Mutating an antibody Fv against a Streptomyces SsgA family regulator

The target is an SsgA family sporulation/cell division regulator from Streptomyces: MPTHSALADVYMAVAGAGRVPFLAHLFYDSADPYTVQVQFFDRGTALARWHFDRQMLAEGLHRRVGEGDVAFRPHGTADGDEVLMELRDHTAPGLRTAVVGADTATVAEFLEHTYALVPAGTETLDLDGPLQDLLAR

The starting Fv, numbered sequentially along each chain, is: VH: QVQLVQSGAEVKKPGASVKVSCKASGYTFTNYLMNWVRQATGQGLEWMGWIYPKSGFTGYAQKFQGRVTMTRNTSISTAYMELSSLRSEDTAVYYCARANLGPYGFSLDYWGQGTTVTVSS VL: QSVLTQPPSVSAAPGQKVTISCSGSSSDFASRDVSWYQQLPGTAPKLLIYDNNKRASGIPDRFSGSKSGTSATLGITGLQTGDEADYYCGTSDASDPLAEVFGGGTKLTVL

Modelled complex:
């Protein structure tokens, strides 16, 4: 099944340190067509891997969407437009929340490639394989 | 055609530094990690680290931490690896190689021709 | 995982088949993709196989890869004298997925 990957710089606001840059790897597999995987790295060390709804991320480029553990919204900076990823991590004691900014153009280009693989509204699982084998007799 | 062309051979004395260049063409330089790998004569491949050319972020193998610096100049699509405090055991061929990432690993899909660095007294 | 183990050498006659193994020492190896590289004498390594079993561009189908549990295998059929080379497996480190770990290499001799 076709896949697409991209690297991106992302930035997190850290108290007392300002905006701290991290590396992100964005990944899409057409076999899981609703989902975008994003893995964050701090100087080579793998951090959390997140699974985002592709359509929610795409809508988040233009308006606030989401609830619970994941929300996206557009944000303008002096250096250009970003999408903010508001992420809650419940695996540690207490609620941990991070806000990660990514360049809007970079995320939009990544999504454009994913929609070229599997257009919006066509994400249904292909159930025809076993049926086609049955009918080919 | 993806191509990685490295700078020429170097002869250095112990304690000196060497800086090897790797000029990329045929692809968008800032979209892929660039890796550095070395190989001493008759030995296997030894991974040294990576640089992400867009941001300049690096990750180094523990063995080289503190002695290696990887940089780039995006306007000329060129990556650099500098190794300091050279010793005779640093004598090797140094390769740049482009990484293609997947979710469960990566591959080094294009390699430079190699740069021989000889460290002798 | 900290070590990928390969046999130091293998040999076979022209036209024969050979396999080269690559073993990881940790359970994480099963979840990591393996790549294979060919290094002809005096040349840079070249990617043969990525994602365990996918051939790189321009690599003939007599080169194949497979992976099962803690072991990966490179298969070469129809051996030619030009296949005489060192072969390396590689995978990402268990604790640092952007770090590469190489096997020690296998010298293939075509007799």
């Amino acid at each position: 099944m076709p896949t697409h990957s991209a690297l991106a710089d992302v930035y997190m606001a850290v108290a007392g340190a300002g905006r701290v840059p991290f590396l992100a790897h964005l990944f899409y597999d057409s076999a899981d067509p609703y989902t975008v995987q994003v893995q964050f790295f701090d100087r080579g060390t793998a951090l959390a891997r997140w699974h985002f709804d592709r359509q929610m991320l795409a809508e988040g480029l233009h308006r606030r969407v989401g609830e619970g553990d994941v929300a996206f919204r557009p944000h303008g900076t002096a250096d250009g437009d970003e999408v903010l990823m508001e992420l809650r991590d419940h695996t540690a004691p207490g609620l941990r929340t991070a806000v990660v900014g990514a360049d809007t153009a970079t995320v939009a280009e990544f999504l454009e490639h994913t929609y070229a693989l599997v257009p919006a509204g066509t994400e249904t699982l292909d159930l025809d394989g076993p049926l086609q084998d049955l009918l080919a007799r | 055609q993806v191509q990685l062309v490295q700078s020429g051979a170097e002869v250095k004395k112990p304690g000196a530094s060497v800086k090897v260049s790797c000029k990329a063409s045929g692809y968008t330089f800032t979209n892929y990690l660039m890796n550095w790998v070395r190989q001493a004569t008759g030995q296997g491949l030894e991974w040294m680290g990576w640089i992400y050319p867009k941001s300049g972020f690096t990750g180094y193998a523990q063995k080289f931490q503190g002695r290696v610096t990887m940089t780039r100049n995006t306007s000329i699509s060129t990556a650099y690896m500098e190794l300091s405090s050279l010793r005779s055991e640093d004598t090797a061929v140094y390769y740049c190689a482009r990484a293609n990432l997947g979710p469960y690993g990566f591959s080094l899909d294009y390699w430079g021709q190699g740069t021989t660095v000889t460290v002798s007294s | 995982q900290s070590v990928l183990t390969q046999p130091p050498s293998v040999s076979a006659a022209p036209g024969q088949k050979v396999t080269i193994s690559c073993s990881g020492s940790s359970s994480d190896f099963a979840s990591r993709d393996v790549s294979w590289y060919q290094q002809l004498p005096g040349t840079a390594p070249k990617l043969l196989i990525y994602d365990n079993n996918k051939r790189a561009s321009g690599i003939p189908d007599r080169f194949s890869g497979s992976k099962s549990g803690t072991s990966a295998t490179l298969g070469i059929t129809g051996l030619q004298t030009g296949d005489e080379a060192d072969y390396y497996c590689g995978t990402s480190d268990a604790s640092d997925p952007l770090a590469e770990v190489f096997g020690g290499g296998t010298k293939l001799t075509v007799l």

All structures and binding effects here come from computed models of the complex, and none has been measured.

We begin with heavy-chain L33W, in CDR-H1, where the leucine rests against target L7. The variant is predicted to bind more weakly, so the starting design remains the current lead. The tryptophan variant cannot be placed on the target reliably, which leaves no new contacts to interpret. The indole may simply be too large for the space beside target L7.

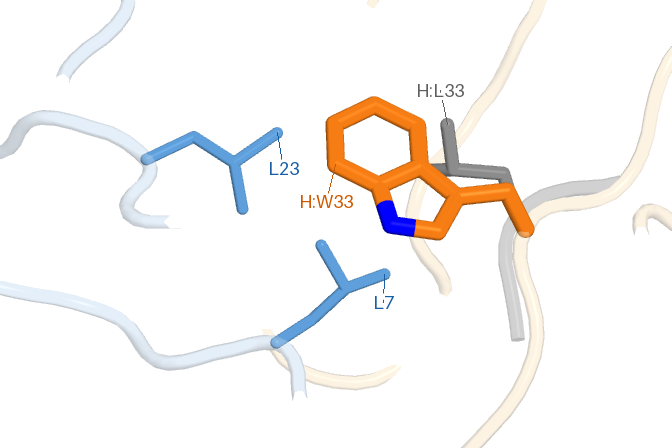
Heavy-chain L33W near target L7 and L23, with the variant laid onto the earlier design's pose, the old side chain in gray, the new one in orange and target residues in blue. Here and below, any dashes link polar atoms that lie close in one sampled model; the description keeps to bonds found in a majority of the models.

Heavy-chain Y52F removes the hydroxyl from a CDR-H2 tyrosine that hydrogen-bonds to the backbone of target L7 and lies against target L7, D9 and L23. The modelled interface improves, and this becomes the current lead. The hydrogen bond is gone, but the ring keeps its neighbours and adds target A8, while heavy-chain L101 now touches target L7. A partly buried hydroxyl has to pay for the water it sheds, so closer nonpolar packing may be worth more here than that bond.

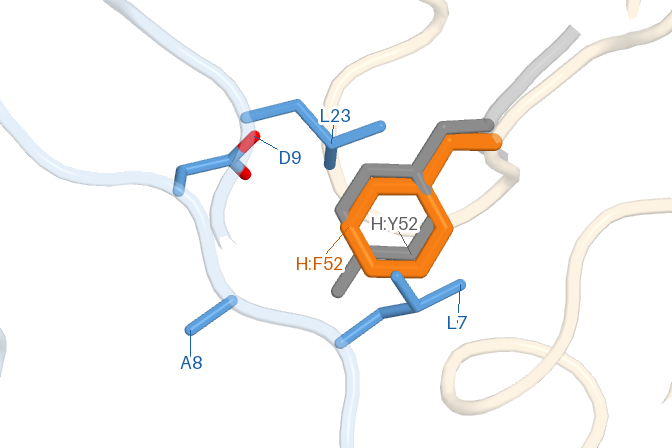
Heavy-chain Y52F with target L7, A8, D9 and L23.

Light-chain P97K replaces a CDR-L3 proline that sits against target F41 and A46. The variant outperforms the current lead in silico, and the mutation is kept. The lysine only grazes target G44 and A46, and light-chain D96 loses its contact with target G44, so the contacts do not explain the gain. Releasing the proline's restraint on the backbone may let the loop settle more comfortably.

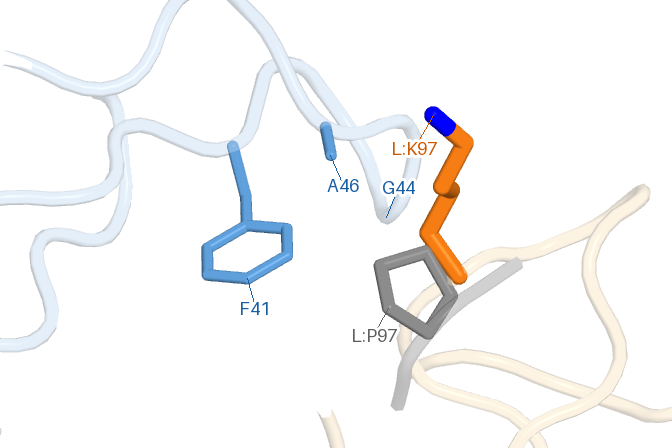
Light-chain P97K with target F41, G44 and A46.

Next door, light-chain L98M changes a leucine that leans on target F41. This variant is expected to be a much weaker binder and is dropped. Methionine still reaches target F41, and light-chain K97 even gains packing against target G44, so no lost contact accounts for the result. Perhaps the branched leucine fits the aromatic ring better than a more flexible, unbranched chain does.

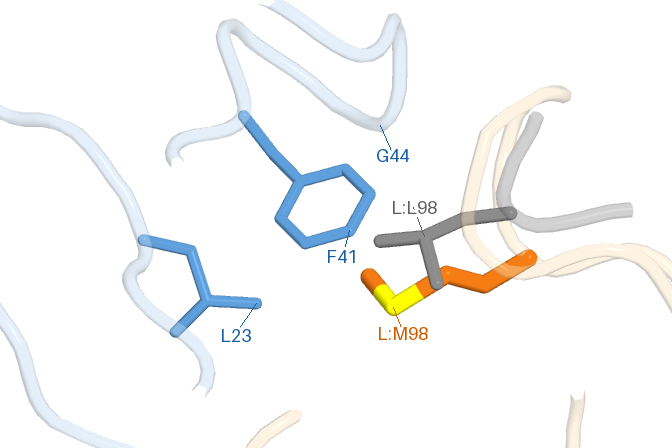
Light-chain L98M with target L23, F41 and G44.

Light-chain L98R puts a long, charged side chain in place of the same leucine beside target F41. The modelled interface deteriorates sharply, and leucine stays. No dependable binding geometry emerges for this variant. Like methionine, arginine lacks leucine's compact shape, and its charge is probably an added burden at a nonpolar contact.

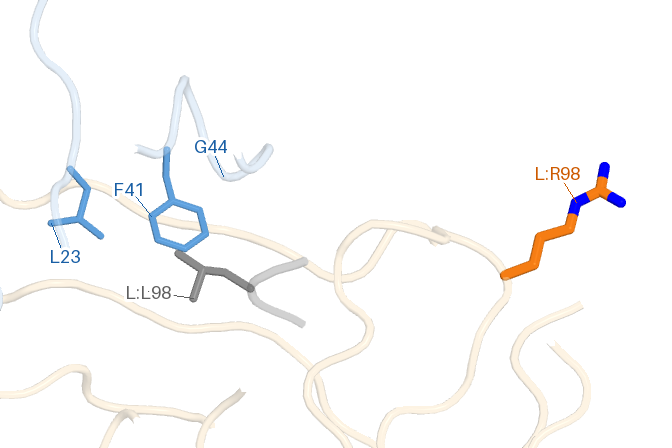
Light-chain L98R near target L23, F41 and G44, with the variant laid onto the earlier design's pose.

Back in CDR-H2, heavy-chain F57M replaces a phenylalanine that lies against target P21 and F22. The variant is predicted to bind more tightly and becomes the current lead. Methionine keeps both contacts. Elsewhere, heavy-chain L101 gains a backbone hydrogen bond to target H25, and light-chain D96 touches target G44 again. A slimmer, pliable hydrophobic side chain may cover this patch while letting the other loops seat better.

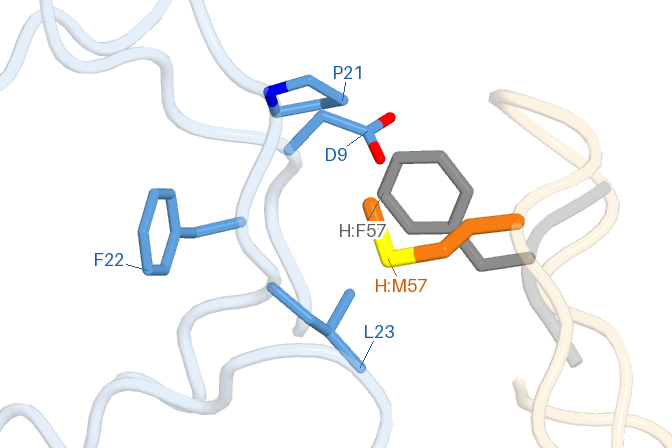
Heavy-chain F57M with target D9, P21, F22 and L23.

Light-chain A99G removes the methyl group from a CDR-L3 residue that has no consistent contact with the target. Predicted binding is essentially unchanged, and the current lead keeps its alanine. Glycine does not engage the target either, although heavy-chain M57 picks up target L23. The methyl group seems to matter little to the interface.

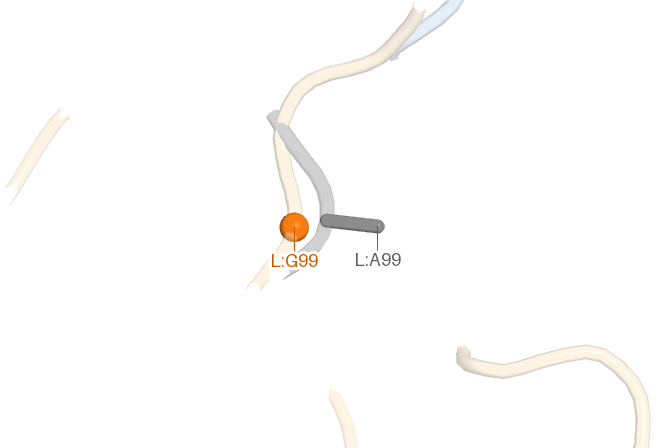
Light-chain A99G, with no target residue close enough to be drawn.

Heavy-chain L101S alters a CDR-H3 leucine that packs against target L7 and H25 and makes backbone hydrogen bonds to target S5 and H25. The variant underperforms by a wide margin in silico and is set aside. Serine merely brushes target S5 and H25, and a backbone-to-backbone hydrogen bond between light-chain K97 and target G44 is lost too. The leucine's nonpolar bulk probably helps hold the loop where its backbone can bond to the target.

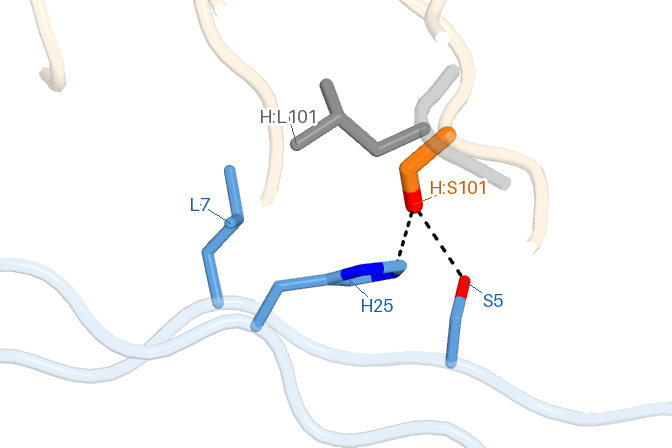
Heavy-chain L101S with target S5, L7 and H25.

Light-chain L98R is now tried in the background carrying heavy-chain M57, where the leucine touches target F41 and G44. It is predicted to bind far more weakly and is not kept. Arginine retains both contacts and forms a backbone-to-backbone hydrogen bond with target G44, and heavy-chain M57 gains target L23. However, light-chain D96 and K97 lose their respective packing and hydrogen bond with target G44, and heavy-chain L101 loses its bond to target H25. Accommodating the arginine appears to unsettle both CDR3 loops.

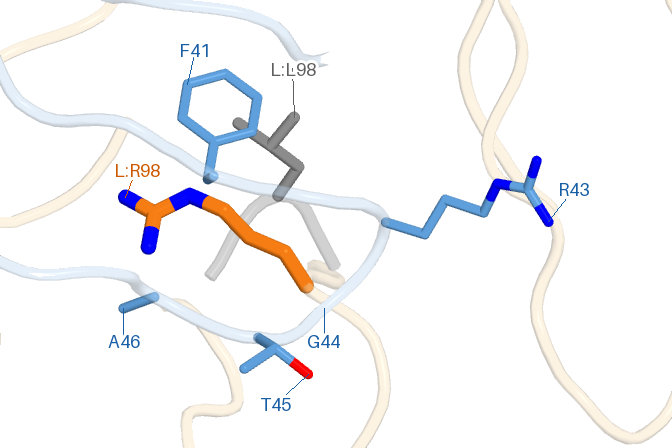
Light-chain L98R with target F41, R43, G44, T45 and A46, the old binder laid onto the new pose.

Heavy-chain L33P returns to the CDR-H1 leucine that contacts target L7. The variant is expected to be a far weaker binder, so the current lead stands. Its position on the target is too uncertain to assign contacts. Proline shortens the side chain's reach, removes a backbone NH and could distort the local fold. Together with the tryptophan result, this suggests that the site suits a medium-sized aliphatic residue on an undisturbed backbone.

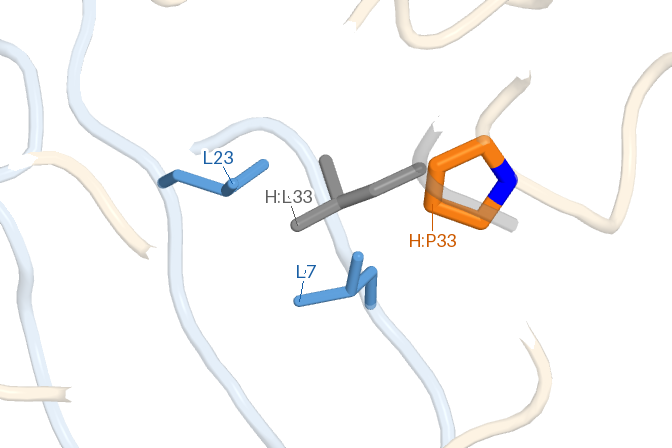
Heavy-chain L33P with target L7 and L23.

Heavy-chain L101D puts a carboxylate where leucine lies against target L7 and H25. The modelled interface deteriorates markedly, and the mutation is discarded. Aspartate keeps only the backbone hydrogen bond to target S5, and new contacts from heavy-chain M57 to target L23 and heavy-chain F106 to target L7 do not compensate. Aspartate branches much as leucine does, so the likely problem is charge on a surface that favors nonpolar cover.

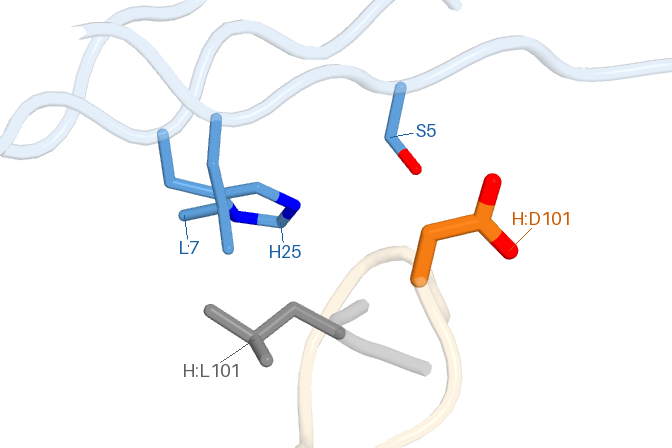
Heavy-chain L101D with target S5, L7 and H25.

Heavy-chain L101Y offers an aromatic ring to the same leucine's partners, target L7 and H25. The variant underperforms the current lead in silico, and leucine is retained. Tyrosine touches both residues and keeps the backbone bond to target S5, while heavy-chain M57 gains target L23, but the bond to target H25 is missing. The ring seems to supply packing that serine and aspartate cannot, though with a poorer fit than leucine.

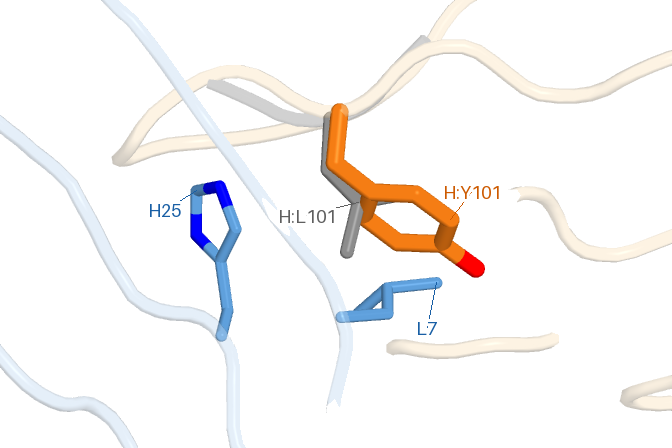
Heavy-chain L101Y with target L7 and H25.

Heavy-chain F106V shrinks a CDR-H3 residue that makes no persistent contact with the target. The variant is expected to be a stronger binder and becomes the current lead. Valine also stays clear of the target, but heavy-chain M57 now reaches target L23, heavy-chain Y104 meets target R49, and light-chain K97 packs against target F41. The effect is presumably indirect, with the smaller side chain giving the surrounding loops room to adjust.

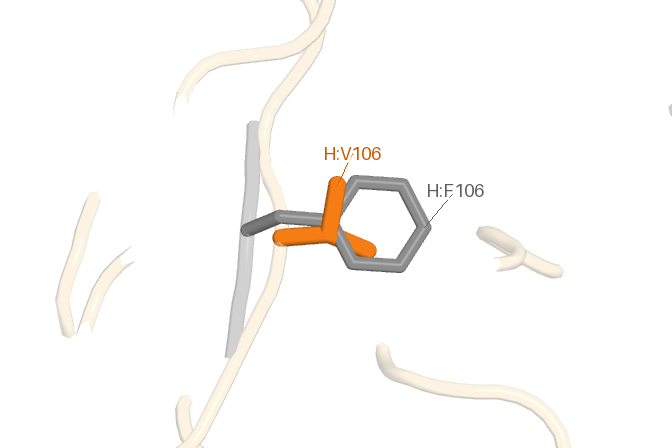
Heavy-chain F106V, with no target residue close enough to be drawn.

Heavy-chain M57R replaces a methionine that by now touches target P21, F22, L23 and R43. The variant is predicted to bind more weakly, so methionine stays. Arginine forms a salt bridge with target D9 and keeps target P21 and L23, but gives up target F22 and R43. The ion pair probably fails to repay the lost packing and the cost of desolvating a charge.

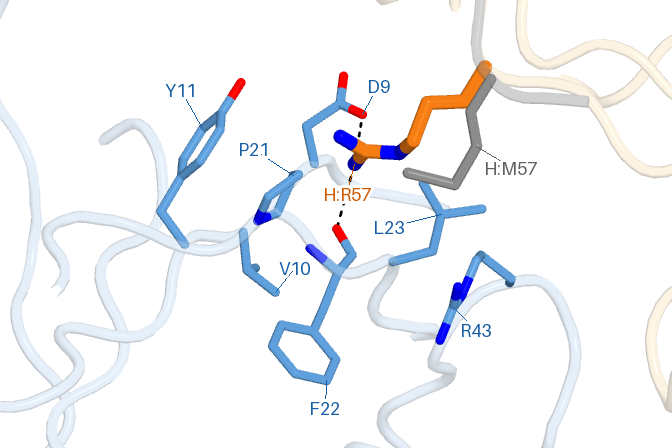
Heavy-chain M57R with target residues including D9, P21, F22, L23 and R43.

Heavy-chain L101Y is then tested alongside heavy-chain V106, where the leucine packs against target H25 and makes backbone bonds to target S5 and H25. The modelled interface deteriorates substantially, and the mutation is not adopted. Tyrosine preserves all of these interactions and adds target F41, so the contacts offer no explanation. The larger ring may introduce strain, which would fit its underperformance in both backgrounds.

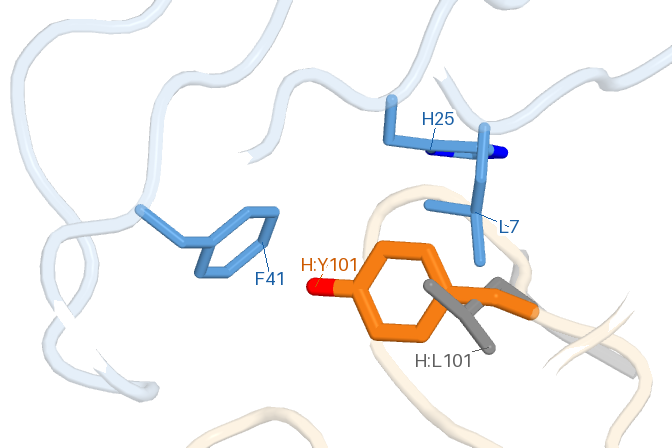
Heavy-chain L101Y with target L7, H25 and F41.

The best design overall carries heavy-chain Y52F/F57M/F106V and light-chain P97K, and is predicted to bind much more tightly than the starting Fv, with a confidently modelled interface. Its sequence is: VH: QVQLVQSGAEVKKPGASVKVSCKASGYTFTNYLMNWVRQATGQGLEWMGWIFPKSGMTGYAQKFQGRVTMTRNTSISTAYMELSSLRSEDTAVYYCARANLGPYGVSLDYWGQGTTVTVSS VL: QSVLTQPPSVSAAPGQKVTISCSGSSSDFASRDVSWYQQLPGTAPKLLIYDNNKRASGIPDRFSGSKSGTSATLGITGLQTGDEADYYCGTSDASDKLAEVFGGGTKLTVL

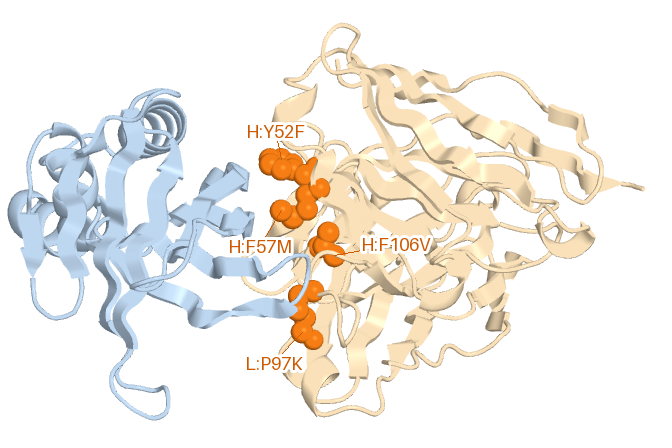
The whole final complex, with the target in pale blue, the binder in pale orange and the side chains that differ from the start as orange spheres.

The predictions favor well-fitted nonpolar side chains laid across the target's strands. On the heavy chain, that means leucine at 33 against target L7, phenylalanine at 52 over target L7, A8, D9 and L23, and methionine at 57 across target P21, F22, L23 and R43. Leucine is also the preferred residue among those tried at heavy-chain 101, against target H25, and at light-chain 98, against target F41 and G44.

The modelled hydrogen bonds come largely from the binder's backbone, linking heavy-chain L101 to target S5 and H25, heavy-chain P103 to target R49, and light-chain K97 to target G44. Heavy-chain S55 also bonds to target D9, and heavy-chain W50 packs against target L23 and R43, though neither was varied. Valine at heavy-chain 106 and lysine at light-chain 97 are favored too, perhaps for the way they let the loops sit.

The predictions argue against tryptophan or proline at heavy-chain 33, against small polar, acidic or bulky aromatic residues at heavy-chain 101, and against arginine or even methionine at light-chain 98. At heavy-chain 57, they favor keeping the broad nonpolar contact over trading part of it for a salt bridge.